Interviewer: The target is an MBL fold metallo-hydrolase from Eubacteriales: MLNLFCKETENIYRLRVPFENIYTSVFLIISGKGAILVDCATTPKDVDEVISPALKALGFSLKGLRGLVLTHRHGDHAGGLSRILELAPDIEIITDIRTLFDGVCTYPLAGHTEDSIGILDERTNTLISGDGLQGAGVDKYRCYTKTPERYLETLKRIKNDERIENILFSHAYEPWNRDSVHGRKSVLDCLEDCKKYVTERKKQ

The starting minibinder is: QRRPSSSSRYLRNIIRLLRRLAGGDYDDGDDGVIFLFSLMAAFFRFLARRGDDDFDADDRALIREVFELMEEALERRRQ

This is the structural model for those sequences.
């Protein structure tokens, strides 16, 4: 079955692109002023065979996108970049903190990598977190960071930001296989799990 | 009224990404190196598909800036 963009909110779609024995999410954020792609999977083949056809199925094209946000530079998020630049050389590549649309901005998520960003869509109180936050219950990839102090600062910022009522993660990991959390309580529980794992690792 | 060329927009995209790689205040390790080489490969393919006549003076200035930023990003990672 061909992978298709699945609706997460009225304005955000998720495309699950196979990566190893899991997937990495590519998101599409829609506004009356256009559409922005979030991340670009692992390979040029992913762009040609997964991302581009899925955009077309929703009535979009790479050349028609206003921009591409890269949440960070890991290979399963930025690996299709060179192919996208070949196909859509006019696309704006966004890696900094700015407003994308009214009510939609990139959001600082340093910790997983120092330059990690997400996107906060205030229209639906939803944070696209990239790998900056991971779902609870995944030991292998849970809360990876070389900078635990920065990661803890980021968790505190998110905890204090009451606009964030939902999180869309880039991956789903065993055993829970969840790529999102919904509701303020679930967000806070997720942050506490992340804090626990980082603090336990730091003490060791 | 003339719009900026696709070459000019592509080059400006590369420059923005390279400025981040050259000027960061943090050690991005292997991830930074891999990303840098990915950009370099894309840029050299962009050049290889084009001749000198495809670039005006503004494009050539942007190309020089790309080379300068690539050197800076490589030098930063030698430390």
């Amino acid at each position: 079955m061909l992978n298709l963009f699945c609706k997460e909110t009225e304005n955000i779609y998720r495309l699950r692109v196979p990566f190893e024995n899991i997937y990495t999410s590519v998101f599409l954020i829609i506004s009356g002023k256009g559409a922005i792609l979030v991340d670009c999977a692992t390979t040029p083949k992913d762009v040609d065979e997964v991302i581009s056809p899925a955009l077309k199925a929703l009535g979009f094209s790479l050349k028609g996108l206003r921009g591409l946000v890269l949440t960070h530079r890991h290979g399963d998020h930025a690996g299709g970049l060179s192919r996208i630049l070949e196909l859509a050389p006019d696309i704006e590549i966004i890696t900094d903190i700015r407003t994308l649309f009214d009510g939609v901005c990139t959001y600082p998520l340093a910790g997983h990598t120092e330059d990690s960003i997400g996107i906060l869509d205030e229209r639906t109180n939803t944070l696209i977190s990239g790998d900056g936050l991971q779902g609870a219950g995944v030991d292998k990839y849970r809360c990876y960071t070389k900078t635990p102090e920065r990661y803890l600062e980021t968790l505190k910022r998110i905890k204090n930001d009451e606009r964030i009522e939902n999180i869309l993660f880039s991956h789903a990991y065993e055993p829970w296989n969840r790529d999102s959390v919904h509701g303020r309580k679930s967000v806070l529980d997720c942050l506490e799990d992340c804090k626990k794992y980082v603090t336990e690792r730091k003490k060791q | 009224q003339r719009r900026p060329s696709s070459s000019s927009r592509y080059l400006r995209n590369i420059i923005r990404l390279l400025r981040r790689l050259a000027g960061g205040d943090y050690d991005d390790g292997d991830d930074g190196v891999i990303f840098l080489f990915s950009l370099m490969a894309a840029f050299f393919r962009f050049l290889a598909r084009r001749g000198d006549d495809d670039f005006d003076a503004d494009d050539r200035a942007l190309i020089r800036e790309v080379f300068e930023l690539m050197e800076e990003a490589l030098e930063r990672r030698r430390q």

Designer: Every structure and binding outcome here is computed, and none has been measured.

Interviewer: What happens with N13Q, R20M, L39S and R45Y?

Designer: In the binder's first helix, N13 hydrogen-bonds to the target backbone at I91 and I93, and R20 at T95. In the second, L39 grazes target L81 and R45 salt-bridges E86. The design is predicted to bind worse, with no reliable placement. Disturbing several polar anchors together may be too much.

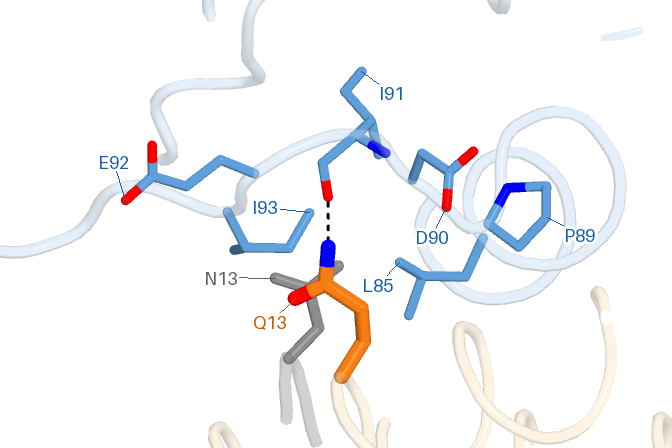
N13Q near target L85, I91 and I93, with the old side chain gray, the new orange and the target blue. Only one of the repeated predictions is pictured each time, with dashes for its possible hydrogen bonds; the text follows the consensus of the predictions, so the two can differ.

Interviewer: What about D28E, F35M and A42P?

Designer: Loop residue D28 pairs with target R73. On helix 2, F35 lies against target L70, R73, A78 and L81, and A42 against S82. Predicted binding is worse, and the pose uncertain. Proline may distort the helix.

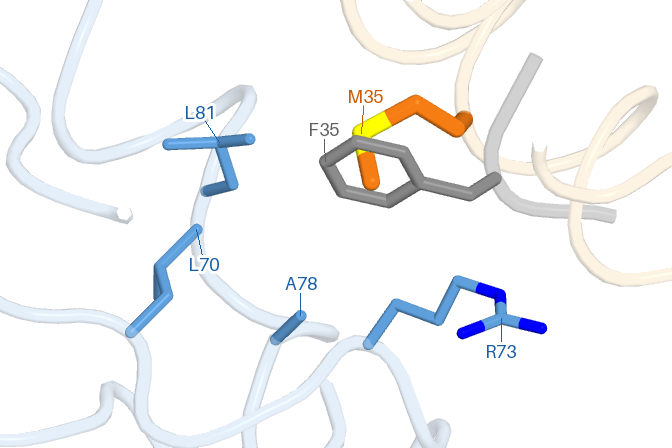
F35M beside target L70, R73, A78 and L81.

Interviewer: And Y26H, D28Y, D31L and F35Y?

Designer: Besides D28 and F35, this changes loop residue Y26, which contacts target E114 and D115, and helix 2's D31, which hydrogen-bonds to target H74. It is predicted to bind worse, without a trustworthy pose. Losing two acids near target R73 and H74 could be responsible.

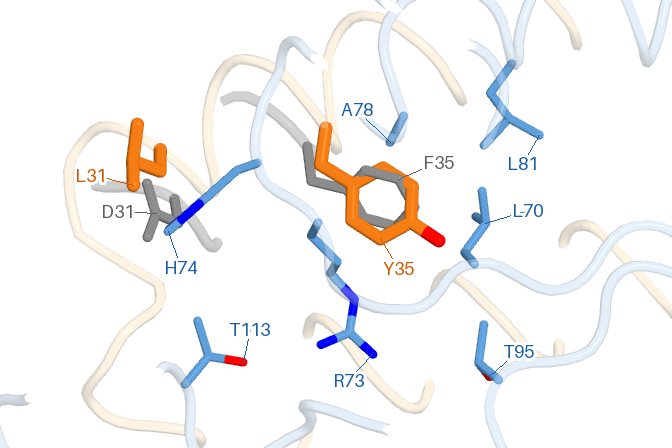
F35Y and D31L around target R73, H74, A78 and L81.

Interviewer: How do Y10F, R16K and D25E fare?

Designer: On helix 1, Y10 rests on target L85 and P89, while R16 brushes E92 and I93. Loop residue D25 has no steady partner. Predicted binding is essentially unchanged, so the parent sequence stays. F10 keeps both contacts, suggesting the hydroxyl is dispensable. K16 bonds to the target's I93 backbone, but R20 loses its bond.

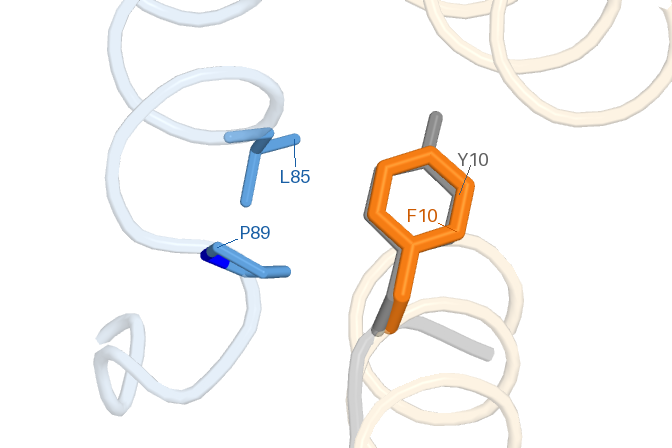
Y10F beside target L85 and P89.

Interviewer: What about R9K, R16K and R20E?

Designer: All lie on helix 1, with R9 salt-bridging target D90, R16 skimming I93 and R20 bonding to T95. This design is predicted to bind better and becomes the parent sequence. K9 keeps the bridge, K16 bonds to the target's I93 backbone, and E20 bonds to T95. Less positive charge near target R98 may help.

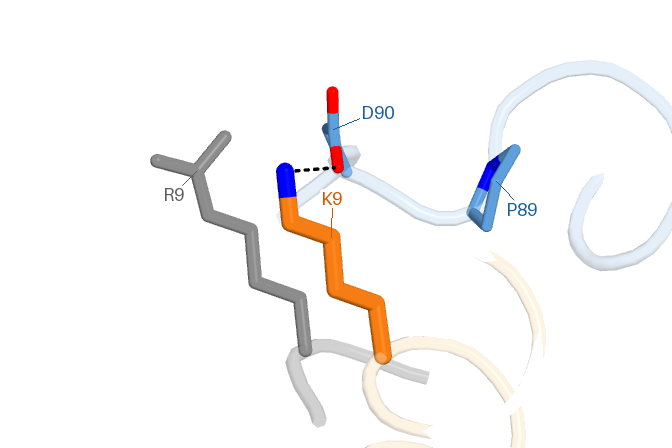
R9K beside target P89 and D90.

Interviewer: And L17E, L21M and R49P?

Designer: Helix 1's L17 and L21 touch target L81 and R73 respectively, and helix 2's R49 pairs with E86. The prediction is far worse binding, with no dependable pose. A charge against leucine and a helical proline are both plausible causes.

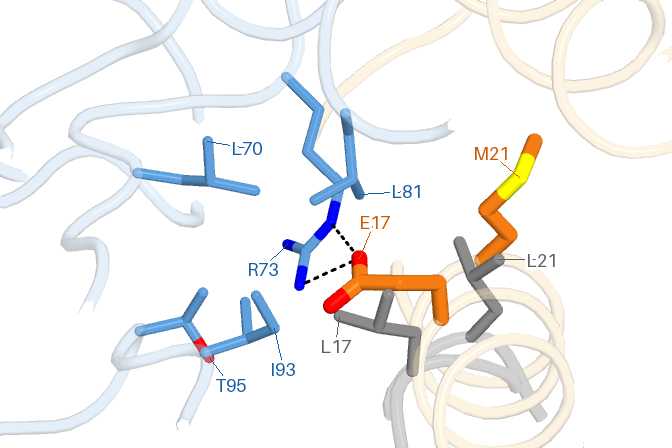
L17E and L21M near target R73, L81 and I93.

Interviewer: What do L17N, F35L and R49K do?

Designer: L17 and R49 have those same partners, and F35 covers target R73, A78 and L81. This is predicted to bind much worse and cannot be placed reliably. A polar residue at 17 and a smaller one at 35 probably weaken hydrophobic packing.

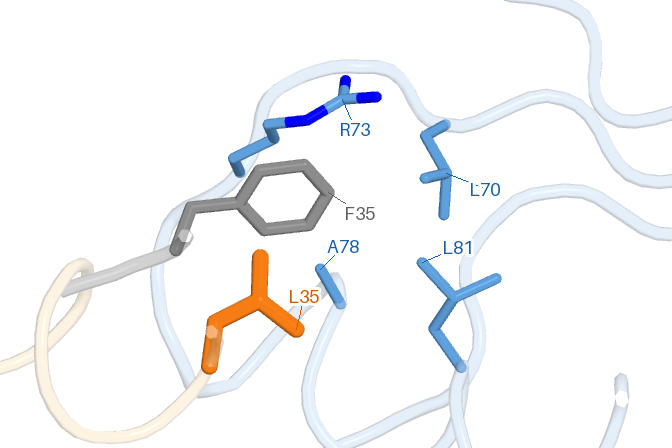
F35L beside target R73, A78 and L81.

Interviewer: How about Y10F, G32D and A42V?

Designer: Y10 touches target L85. On helix 2, G32 has no steady contact and A42 meets target S82. Binding is predicted to be better, so all three carry forward. D32 salt-bridges target R73, V42 extends to E86, and F10 reaches P89. Charge pairing and fuller packing likely outweigh K9's lost salt bridge.

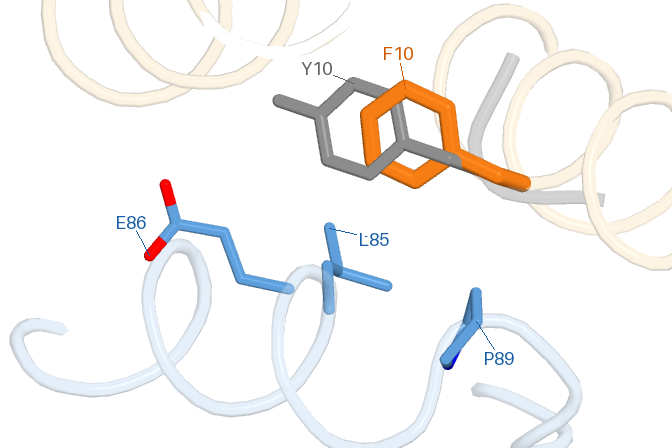
Y10F near target L85, E86 and P89.

Interviewer: And K9S, K16R and S38R?

Designer: K9 touches target D90, K16 contacts I93 and T95, and helix 2's S38 grazes S82. The design is predicted to bind worse. S9 bonds to target D90, R16 to the I93 backbone, and R38 to the T42 and G79 backbones. Losing hydrogen bonds to target T95 and K146 may offset these.

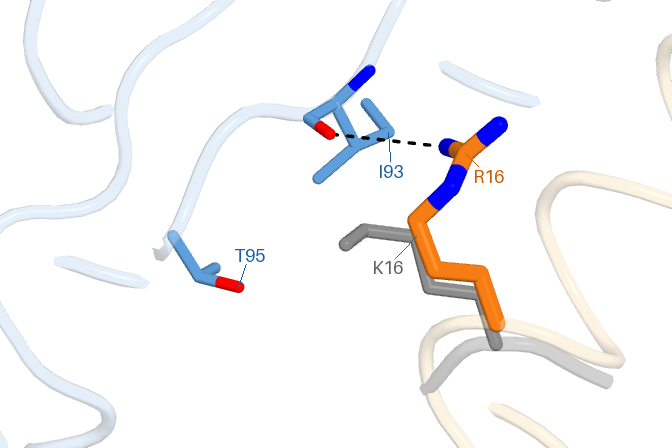
K16R beside target I93 and T95.

Interviewer: What happens with G24S, Y26D, F35Y and S38G?

Designer: In the loop, G24 has no steady partner and Y26 bonds to target R73. F35 covers its patch, and S38 skims target S82. Better binding is predicted, making this the parent sequence. S24 now bonds to target R73, D26 meets T113 and the E114 backbone, and Y35 preserves the packing. The loop's rearranged bonds may explain it. F35Y also appeared in a losing design, so its own contribution is unclear.

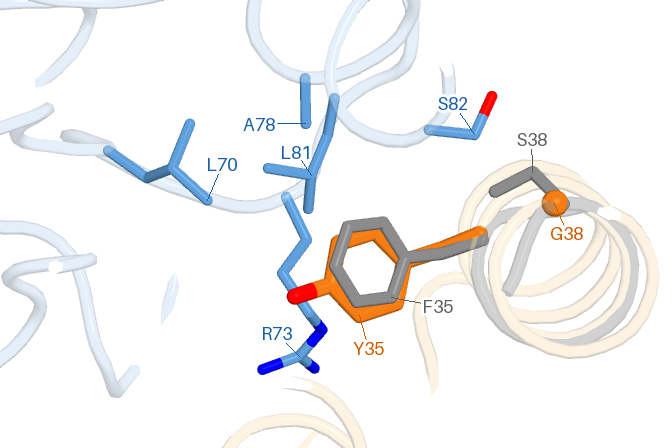
F35Y and S38G near target R73, A78, L81 and S82.

Interviewer: What about S6T, S7T and D25E?

Designer: Early in helix 1, S6 brushes target P89 and D90, and S7 has no steady contact. D25's backbone bonds to target E114. This is predicted to bind better, and the mutations are kept. T6 packs against target P89 and D90, bonding to the latter, while E25 adds packing against E114. Both plausibly tighten the fit; T7 makes no lasting contact.

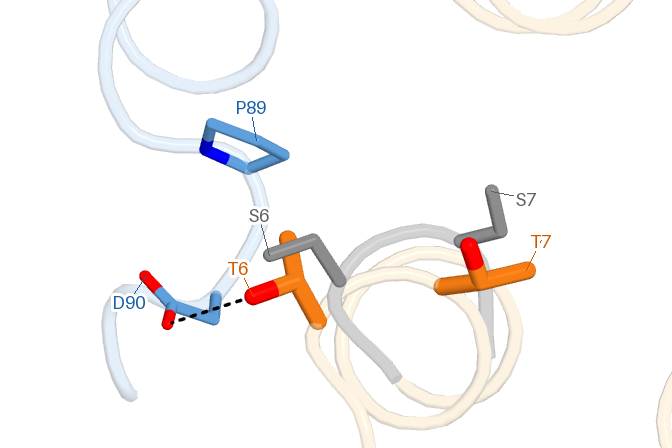
S6T and S7T near target P89 and D90.

Interviewer: And K9R, Y35M, V42I and F46I?

Designer: K9 touches target D90, Y35 its usual patch, and V42 target S82, L85 and E86. Helix 2's F46 grazes target P89. Predicted binding is far worse. R9 and I42 keep their partners, but M35 loses target A78 and I46 loses contact. Position 35 may need a ring, though no design changes it alone.

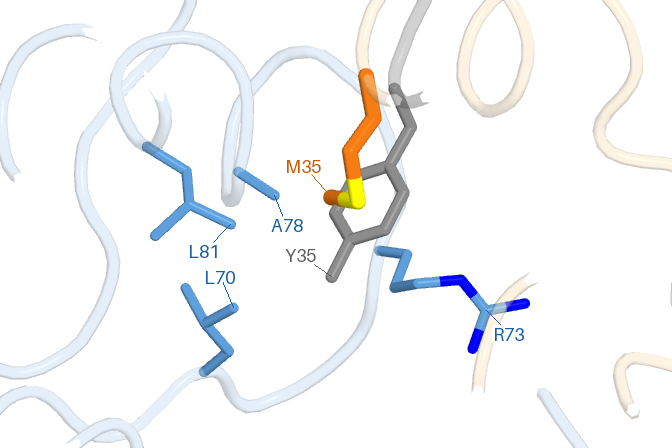
Y35M beside target R73, A78 and L81.

Interviewer: How do F10L, E25Y and D28P fare?

Designer: F10 rests on target P89, E25 contacts E114, and D28 now bonds to H74. The combination is predicted to bind worse. L10 still packs, but Y25 loses the backbone bond and P28 leaves target H74. Those missing loop bonds are a likely cause.

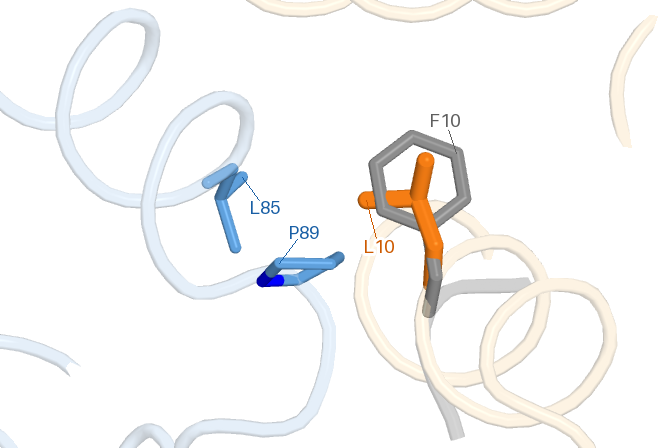
F10L beside target L85 and P89.

Interviewer: What about T6D, E20Q and S24T?

Designer: The original three hydrogen-bond to target D90, T95 and R73 respectively. Much worse binding is predicted. D6 puts a negative charge beside target D90, probably causing repulsion. T24 switches from target R73 to E114, while Q20 keeps T95 and adds D115.

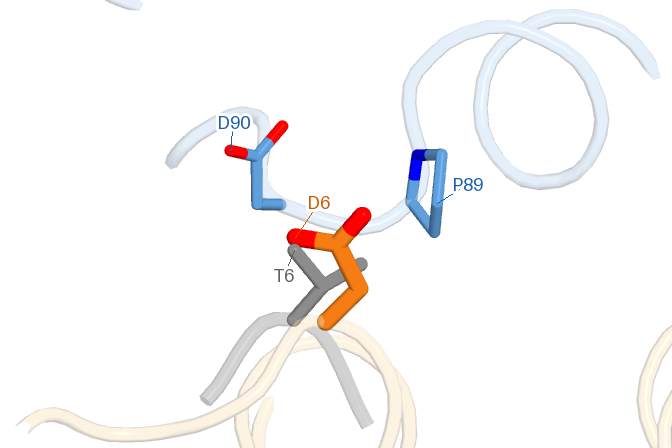
T6D beside target P89 and D90.

Interviewer: And I34A, A57P and A61R?

Designer: I34 on helix 2 and both alanines on helix 3 have no steady target contact. The design is predicted to bind about the same and is not kept. The replacements also stay clear of the target, which probably explains it.

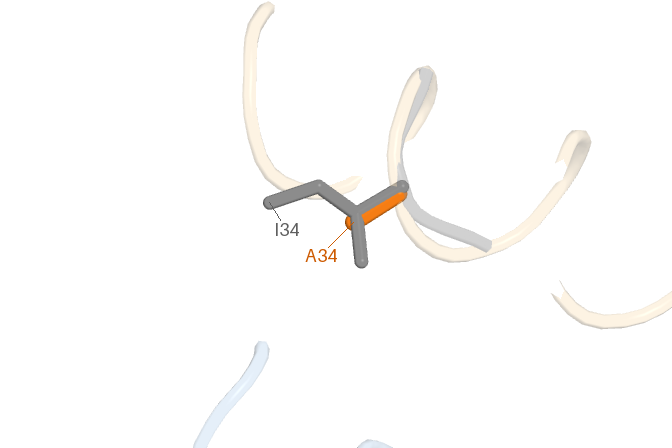
I34A, with no target residue close enough to draw.

Interviewer: What do F10Y, E20N, D32N and V42T do?

Designer: F10 touches target P89, E20 bonds to T95, D32 salt-bridges R73, and V42 spans S82, L85 and E86. This is predicted to bind far worse. Y10 still packs, but N20 leaves target T95 for R73, N32 offers only a neutral hydrogen bond, and binder T42 retains only target S82. Lost charge pairing and hydrophobic contact probably both matter.

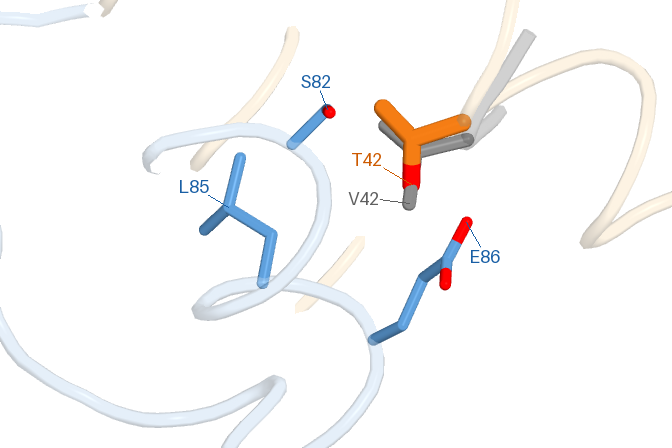
V42T beside target S82, L85 and E86.

Interviewer: Which design is best overall?

Designer: The one that adds S6T, S7T and D25E to the earlier kept mutations. It has a confidently modelled interface and is predicted to bind far better than the start: QRRPSTTSKFLRNIIKLLRELAGSEDDDGDDDVIYLFGLMAVFFRFLARRGDDDFDADDRALIREVFELMEEALERRRQ

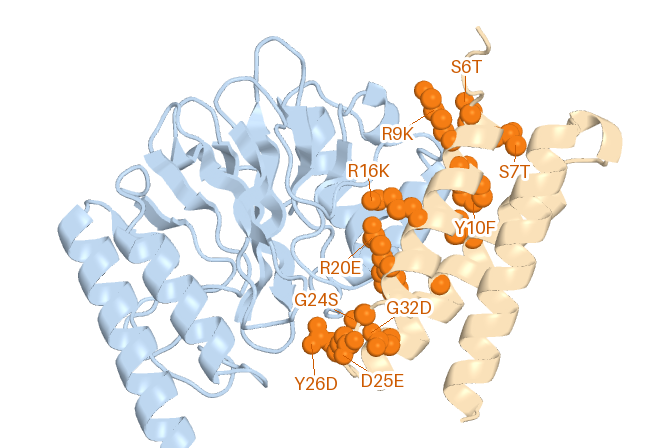
The final complex, with the target pale blue, the binder pale orange and changed side chains as orange spheres.

Interviewer: What does this target want from a binder?

Designer: Mutations came in groups, so individual preferences are inferences. The predictions favor an aromatic at binder 35 over target R73, A78 and L81, valine at 42 against L85, a ring at 10 by P89, and leucines at 17 and 21.

Around that packing, they favor D32 and S24 facing target R73, D28 and D31 facing H74, E25 and D26 along E114, and R45 and R49 facing E86. On helix 1, T6 bonds to target D90, N13 to the target backbone, and K16 and E20 to T95.

They disfavor an acid beside target D90, polar residues at binder 17 or 42, removing the ring at 35 or the charge at 32, and proline in helix 2 or at 28.